Q: The target is N-formylglutamate amidohydrolase from Marinilabiliaceae: MVKLFLSCEHGGHQLPPHYQHLFVGSREVLESHRGWDIGALPLFHALNRLPVHFSLYSEVSRLLVDLNRSLHKRSLFSDYTKGLSDEMKRKILNEFYFPFRSTFAKKVEEVVDNKHEVFHVSVHSFTPILNGEVRNADIGLLFNPSHAREKEMALKWKAVLNEKCPYLKVRFNYPYLGKTDGHVAPLRQIFGKAYSGIELEMNNKHAEKVKVMNDILLSYRILIDSM

The starting minibinder is: MNPGQRDLAEFLKGFRARLDPGEEPFVRDLILVSIEAAERGNVDRARRLYLQLELYMSLYPEDIRRLREAYERFARASQ

Structure prediction before any mutation:
């Protein structure tokens, strides 16, 4: 049986009061696409109208600690936090990173230990222009092409989106590769064939467009009904 | 419990006892369920939990080698 999981790692740009001093004069950056995935949390909530097995989101700014990066990555901490002592970094990890990652992995473990499959959608958004480069897509479906189940699901989902939402340009592994580091990558390694994860990337030009989010929800409903 | 199950469980109990209770609550909880899996001989679950611990143990490089050795003995004994 396939159990449905949702996550949204960068759903807000909040800072706890005791870390706000690290970001003095940086409100504009925190509120920009550098501080969070604009529009991703509303999209996550739209998908979460369906009775998924488990869902988890965070509104803590990625500039404090990036929940979509592994512990060994340089970009785990931003320019605002990378200079902190190891003790302070470990405190941030215990407050935000480990609760998120461990809670999610524990739920996946329970499902896999009971001999069920997991289909995980990690909800993200991307800026339409980055470093002067226009990103020509409305939706990215990020998956590992060497993972047969993820490839199957990504192909089916794109077909549904093309049929039901022809006004949306859907691309595979754009603007980022689905096989690279993120929350999904270690779950693939740990759980093998029992786990499939797709990162859903919405162009944040659609961040306030309820119709686009409802159409993505319809496509997700059709996809999971075919499972 | 076979010697591999005992060795892994004993290492994990010792490692957990060395962790600061206030600083590492989620790693400590992961270790508790790992001890349970090792004691029950649930090889598939113990393997998945070991892989999760290995990711966290990037913060504890001195202990990662010992954990790996204890897990390998457990895995061989469970074949």
């Amino acid at each position: 049986m396939v159990k449905l999981f949702l996550s949204c790692e960068h759903g807000g740009h909040q800072l706890p009061p005791h870390y706000q001093h690290l970001f003095v004069g940086s409100r504009e950056v925190l509120e920009s696409h550098r501080g969070w995935d604009i529009g991703a949390l509303p999209l996550f909530h739209a998908l979460n109208r369906l009775p998924v097995h488990f869902s988890l989101y965070s509104e803590v700014s990625r500039l404090l600690v990036d929940l979509n990066r592994s512990l060994h990555k340089r970009s785990l901490f931003s320019d605002y936090t990378k200079g902190l002592s190891d003790e302070m970094k470990r405190k941030i990890l215990n407050e935000f990173y480990f609760p998120f990652r461990s809670t999610f992995a524990k739920k996946v473990e329970e499902v896999v230990d009971n001999k069920h499959e997991v289909f995980h959608v990690s909800v993200h958004s991307f800026t339409p222009i980055l470093n002067g480069e226009v990103r020509n897509a409305d939706i990215g479906l990020l998956f590992n092409p060497s993972h047969a189940r993820e490839k199957e699901m990504a192909l089916k989902w794109k077909a549904v989106l093309n049929e039901k939402c022809p006004y949306l340009k859907v691309r595979f592994n754009y603007p980022y590769l689905g096989k690279t580091d993120g929350h999904v990558a270690p779950l693939r390694q740990i759980f093998g064939k029992a786990y499939s994860g797709i990162e859903l990337e919405m162009n944040n030009k659609h961040a306030e467009k309820v119709k686009v989010m409802n159409d993505i929800l319809l496509s997700y409903r059709i996809l999971i009904d075919s499972m | 419990m076979n010697p591999g199950q005992r060795d892994l469980a004993e290492f994990l109990k010792g490692f957990r006892a060395r962790l600061d209770p206030g600083e590492e609550p989620f790693v400590r909880d992961l270790i508790l369920v790992s001890i349970e899996a090792a004691e029950r001989g649930n090889v598939d679950r113990a393997r998945r939990l070991y892989l999760q611990l290995e990711l966290y143990m990037s913060l504890y490089p001195e202990d990662i080698r010992r954990l790996r050795e204890a897990y390998e003995r457990f895995a061989r004994a469970s074949q």

Every structure here is modelled, and every effect on binding is a prediction, not a measurement.

The first design substitutes Y to K at position 56, in binder helix 3, where the tyrosine rests on target F98 and hydrogen-bonds to target S102. What is the expected effect?

A: It is expected to diminish binding, so the starting design remains the parent sequence. The variant has no reliable placement on the target. A charged lysine is probably a poor partner for the nonpolar ring of target F98.

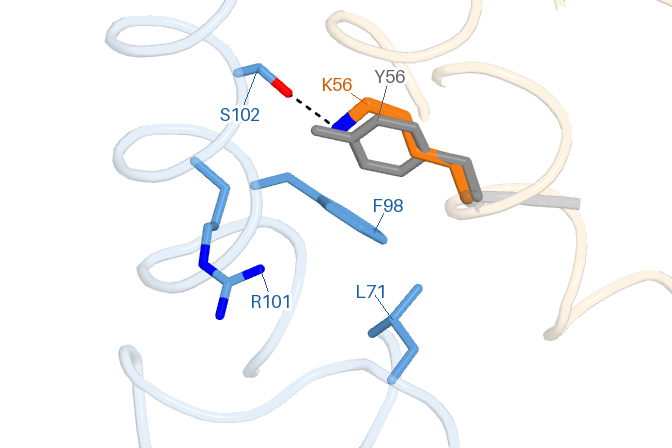
Y to K at position 56, with the old side chain gray, the new one orange, and target L71, F98, R101 and S102 blue. Here and below, any dashes link polar atoms that lie close in one sampled model; the description keeps to bonds found in a majority of the models.

Q: Binder R45, in helix 3, lies against target E109 and D113 and forms a salt bridge with E109. Could R to N at position 45 weaken the interaction?

A: Yes, it is predicted to weaken it greatly, and it is discarded. No dependable pose emerges. Asparagine is short and neutral, so it presumably cannot replace the charge pairing with this acidic patch.

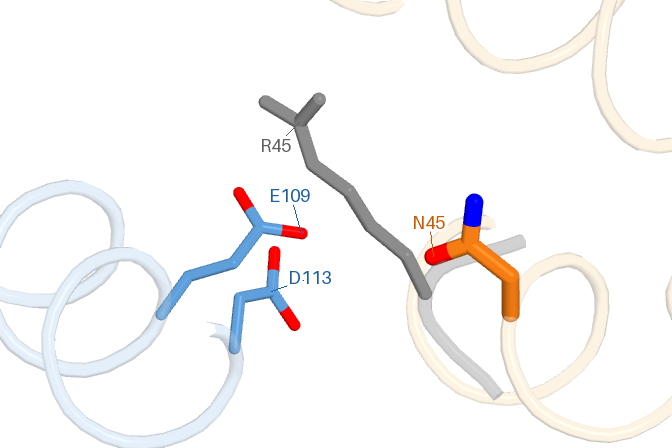
R to N at position 45, with target E109 and D113.

Q: What about R to Y at position 45, facing the same two acids: a help, a hindrance, or neither?

A: A large predicted hindrance, so arginine stays. The placement is again uncertain. Tyrosine has more reach than asparagine but fails too, suggesting that positive charge is the missing ingredient.

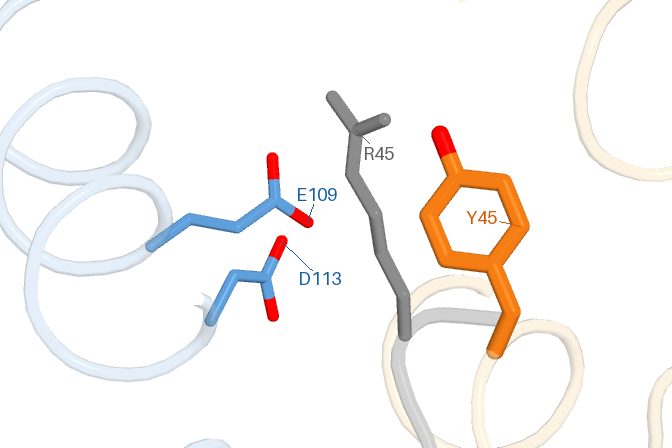
R to Y at position 45, with target E109 and D113.

Q: Binder L51, in helix 3, sits against target I190. Judge L to F at position 51: does binding drop?

A: Yes, predicted binding drops, and leucine is retained. There is no trustworthy pose to inspect, but both residues are hydrophobic, so the ring's size or shape may be the problem.

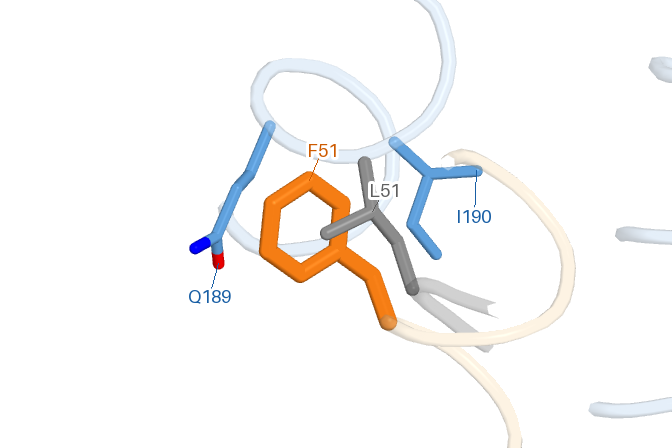
L to F at position 51, with target Q189 and I190.

Q: Binder E23, in a loop, makes a backbone hydrogen bond to target N94. Does E to S at position 23 outperform the parent sequence?

A: It does in the predictions, and it becomes the new parent sequence. Serine keeps the backbone bond, while binder F26 loses contact with target S102 and binder L59 with target F98. These contacts do not explain the gain.

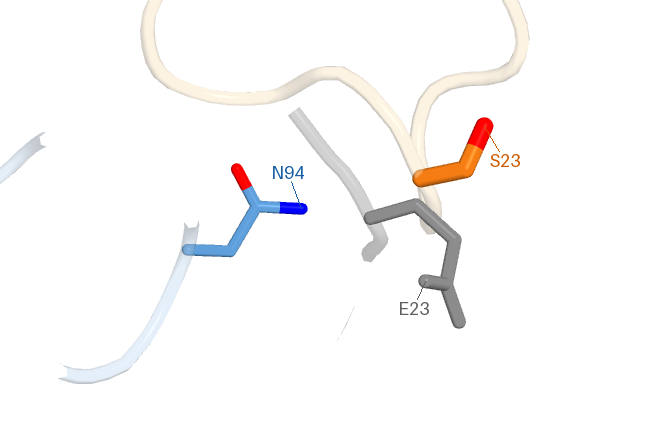
E to S at position 23, with target N94.

Q: Binder L49, in helix 3, has no consistent contact with the target. What should L to F at position 49 do?

A: It is expected to have about no effect, and is not adopted. The ring reaches target E109, but touching a charged side chain apparently adds little by itself.

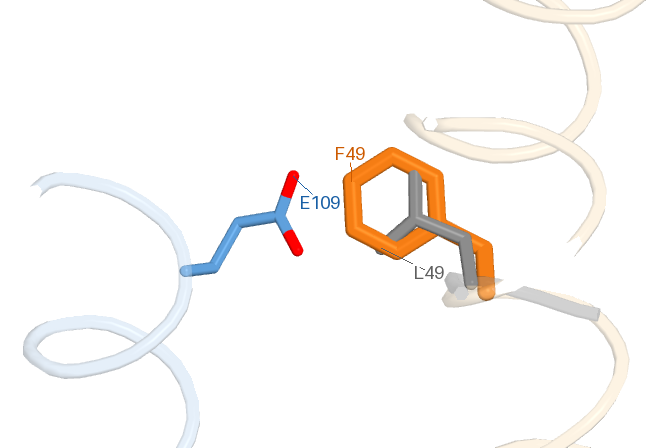
L to F at position 49, with target E109.

Q: One design combines E to W at position 24, F to H at position 26 and L to E at position 51. The binder's loop residue E24 pairs with target R90, its F26 in helix 2 covers target N94, F98 and P99, and its L51 meets target I190. Could these weaken the interaction?

A: Yes, severely, according to the prediction, so the parent sequence stands. No convincing pose is found. Removing a salt bridge while making two hydrophobic contacts more polar is a plausible cause, though no single substitution can be blamed.

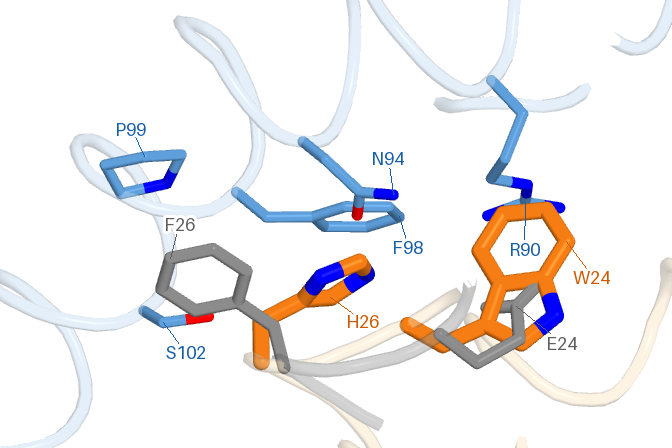
F to H at position 26 and E to W at position 24, laid onto the earlier design's pose, with target R90, N94, F98, P99 and S102.

Q: Binder R48, in helix 3, forms salt bridges with target E109 and D113 and leans on target V112, I190 and F191. What is the verdict on R to H at position 48?

A: A major hindrance to modelled binding, and it is rejected. The binder has no assured position. Histidine, shorter and mostly neutral, probably supplies neither arginine's charge nor its reach across the nonpolar residues.

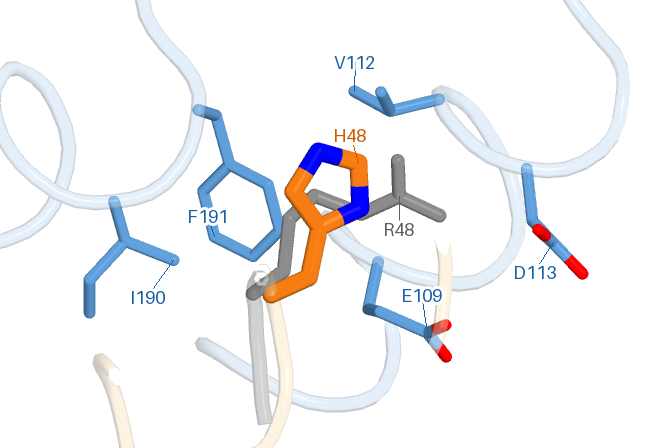
R to H at position 48, with target E109, V112, D113, I190 and F191.

Q: Consider R to K at position 45, L to F at position 49 and L to Q at position 55, all in helix 3. Binder R45 now pairs with target E109 and D113, binder L49 has no stable partner, and binder L55 touches target I190. Does binding drop?

A: No, it is predicted to climb, and all three are carried forward. Binder K45 forms a salt bridge with target D113, binder F49 lies on target E109, and binder Q55 only grazes target L71, P186, Q189 and I190. Binder F26 also regains target S102. Lysine preserves the charge that asparagine and tyrosine lack. Since the phenylalanine alone changes little, the gain probably involves the other substitutions or the combination.

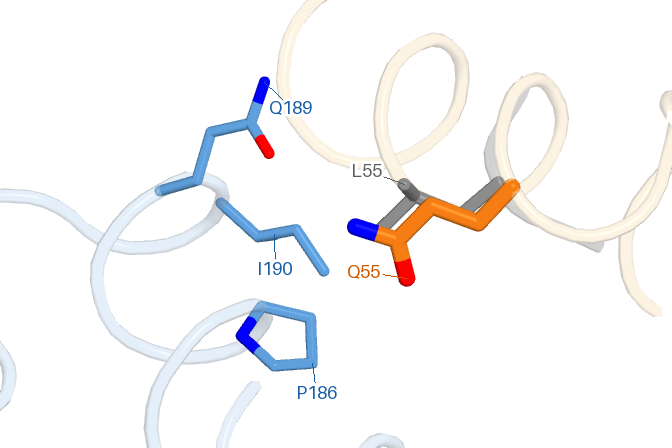
L to Q at position 55, with target P186, Q189 and I190.

Q: Next come E to W at position 24, F to Q at position 26 and S to W at position 58. Binder E24 pairs with target R90, binder F26 contacts target F98, P99 and S102, and binder S58, in helix 3, just brushes target L71. Does this design outperform the parent sequence?

A: No, it is predicted to underperform and is set aside. Binder W24 meets target F98 and binder W58 meets target L71 and L93. However, the salt bridge disappears, binder Q26 keeps only target S102, and binder Y56 loses its hydrogen bond to that serine. The added bulk seemingly cannot repay these losses, although the individual effects are not separated.

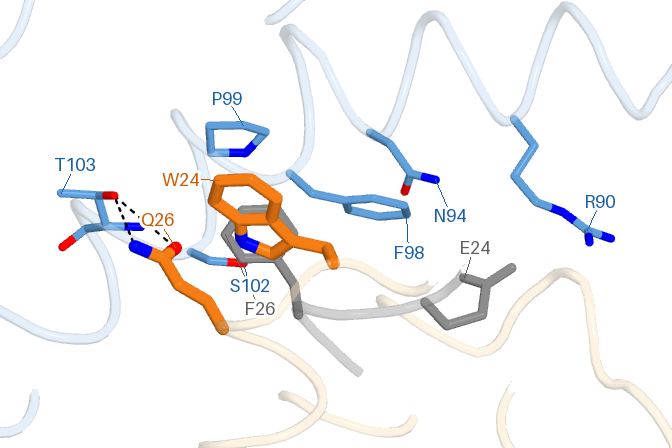
F to Q at position 26 and E to W at position 24, with target R90, N94, F98, P99, S102 and T103.

Q: What is the expected effect of E to D at position 24, replacing the loop glutamate that pairs with target R90?

A: It is expected to enhance binding greatly, and it joins the parent sequence. Aspartate keeps the salt bridge, while binder S58 gains contact with target H72 and binder F26 loses target S102. The shorter acid may hold the same charge pair with less flexibility, or let the binder sit more favorably.

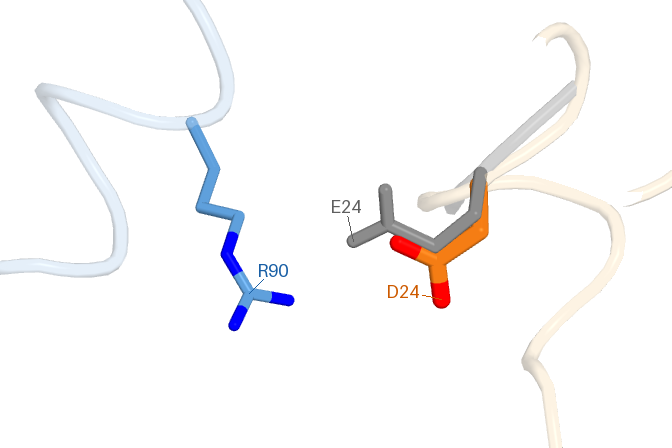
E to D at position 24, with target R90.

Q: Binder V33, in helix 2, makes no lasting target contact. Could V to D at position 33 weaken the interaction?

A: Yes, the computed interaction is weaker, so valine stays. Aspartate makes no regular contact either, so the interface offers no explanation. It may disturb the binder's own helix or packing.

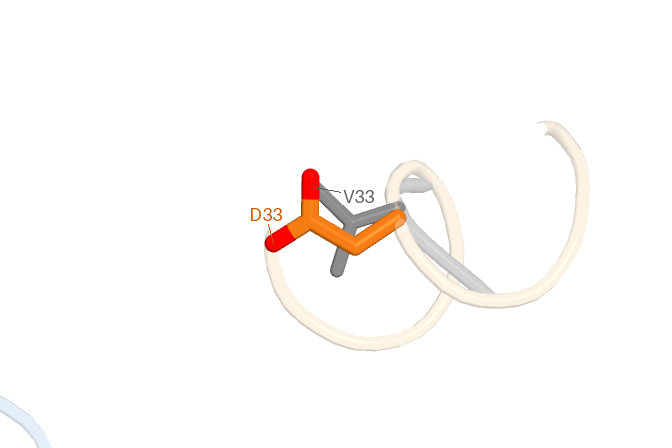
V to D at position 33, with no target residue close enough to draw.

Q: Binder E72, in helix 4, also lacks a regular partner on the target. Is E to R at position 72 a help, a hindrance, or neither?

A: A predicted hindrance, and it is not kept. Arginine finds no steady partner, though binder F26 touches target S102 again. The contacts leave this result unexplained.

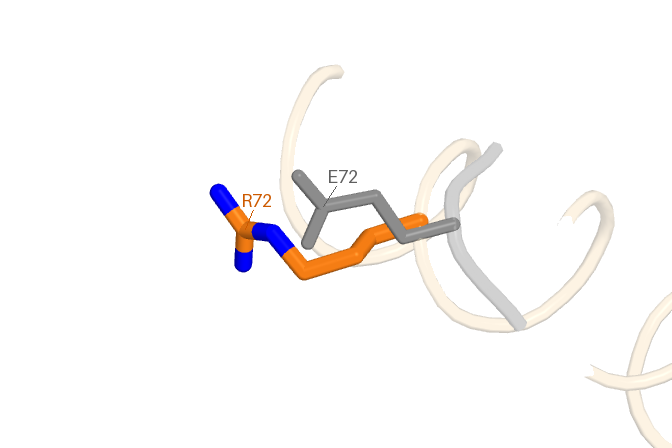
E to R at position 72, with no target residue close enough to draw.

Q: Judge P to Y at position 25, F to Y at position 26 and Y to V at position 56 together. In helix 2, binder P25 skims target N94 and binder F26 covers target N94, F98 and P99. Binder Y56 touches target F98 and hydrogen-bonds to target S102. Does binding drop?

A: No, modelled binding holds about steady, and the parent sequence is unchanged. Binder Y25 has no persistent contact, binder Y26 retains target F98 and P99, and binder V56 meets target L71 and F98. Keeping an aromatic ring at 26 and a nonpolar surface at 56 may suffice, though opposing effects could be cancelling.

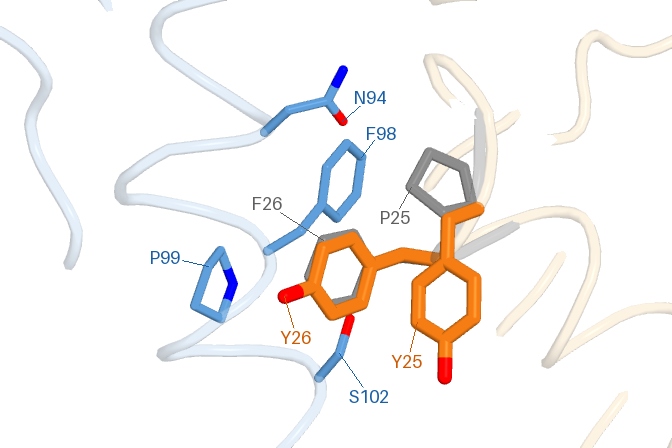
F to Y at position 26 and P to Y at position 25, with target N94, F98, P99 and S102.

Q: Another design has L to E at position 51, Q to F at position 52 and L to R at position 59, in helix 3. Binder L51 and Q52 touch target I190, while binder L59 now nestles among target L71, R90, L93 and F98. Does it outperform the parent sequence?

A: No, its predicted binding is far poorer, and it is dropped. Its pose is unresolved. Placing charges at two largely hydrophobic contacts is a likely cause, but each substitution's share is unknown.

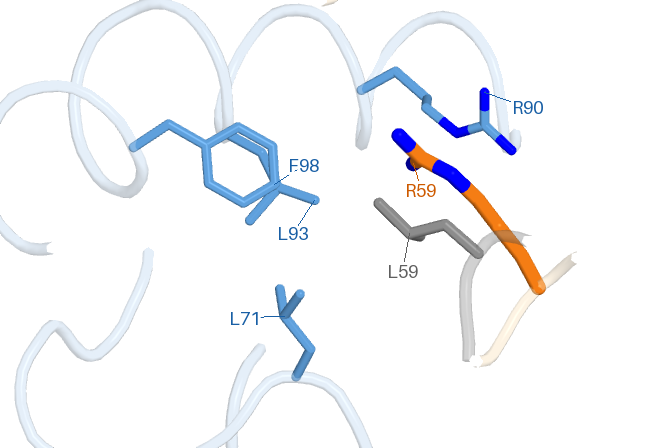
L to R at position 59, laid onto the earlier design's pose, with target L71, R90, L93 and F98.

Q: Binder F15, in helix 1, has no sustained target contact. What is expected from F to W at position 15?

A: It is expected to enhance binding, and it enters the parent sequence. Tryptophan has no sustained contact either. Binder S58 gains a hydrogen bond to the backbone of target L71, while binder Y56 loses its bond to target S102. The larger ring may act indirectly, by adjusting how the binder's helices fit together.

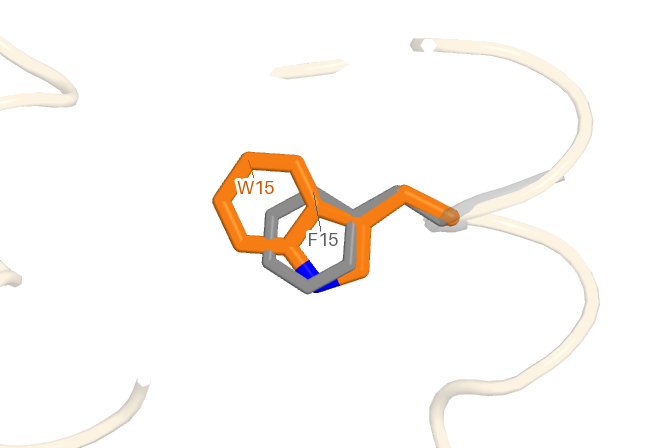
F to W at position 15, with no target residue close enough to draw.

Q: Could L to R at position 59 alone, replacing the leucine against target L71, R90, L93 and F98, weaken the interaction?

A: Yes, it is predicted to weaken it, so leucine remains. Arginine keeps only the packing against target L71 and brings its positive charge near target R90. Lost hydrophobic contact and repulsion probably both contribute.

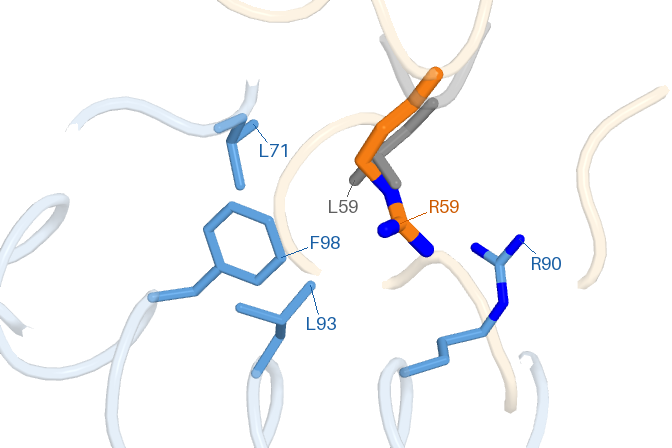
L to R at position 59, with target L71, R90, L93 and F98.

Q: Which design is best overall?

A: The best predicted binder is: MNPGQRDLAEFLKGWRARLDPGSDPFVRDLILVSIEAAERGNVDKARRFYLQLEQYMSLYPEDIRRLREAYERFARASQ

It carries F to W at position 15, E to S at 23, E to D at 24, R to K at 45, L to F at 49 and L to Q at 55. Its interface is modelled with confidence, and its predicted binding is far better than the starting design's.

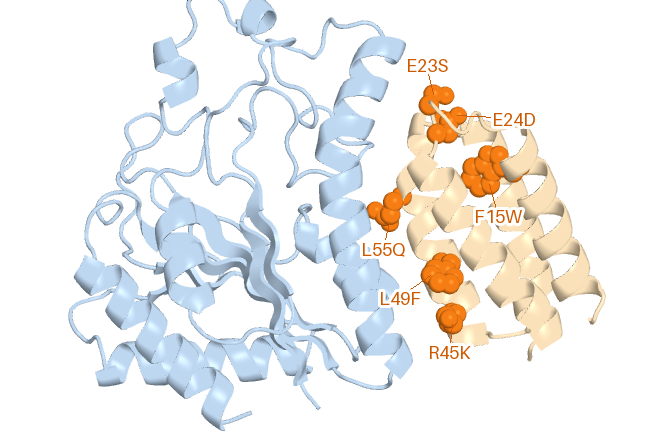
The whole final complex, with the target pale blue, the binder pale orange and side chains that differ from the start as orange spheres.

Q: What does this target want from a binder?

A: The predictions favor matched charges around a hydrophobic center. On the binder, that means positive side chains at 45 and 48 for target E109 and D113, and an acid at 24, preferably aspartate, for target R90. It also means an aromatic ring at 26 over target F98 and P99, leucine at 51 against target I190, and nonpolar surfaces at 56 and 59 against target L71 and F98. The hydrogen bond to target S102 looks dispensable, while binder S23 and W15 help for less clear reasons.

The predictions argue against removing the positive charges at 45 and 48, putting phenylalanine at 51, or introducing charges at the hydrophobic contacts, including a positive one beside target R90. Even away from the interface, they disfavor aspartate at 33 and arginine at 72.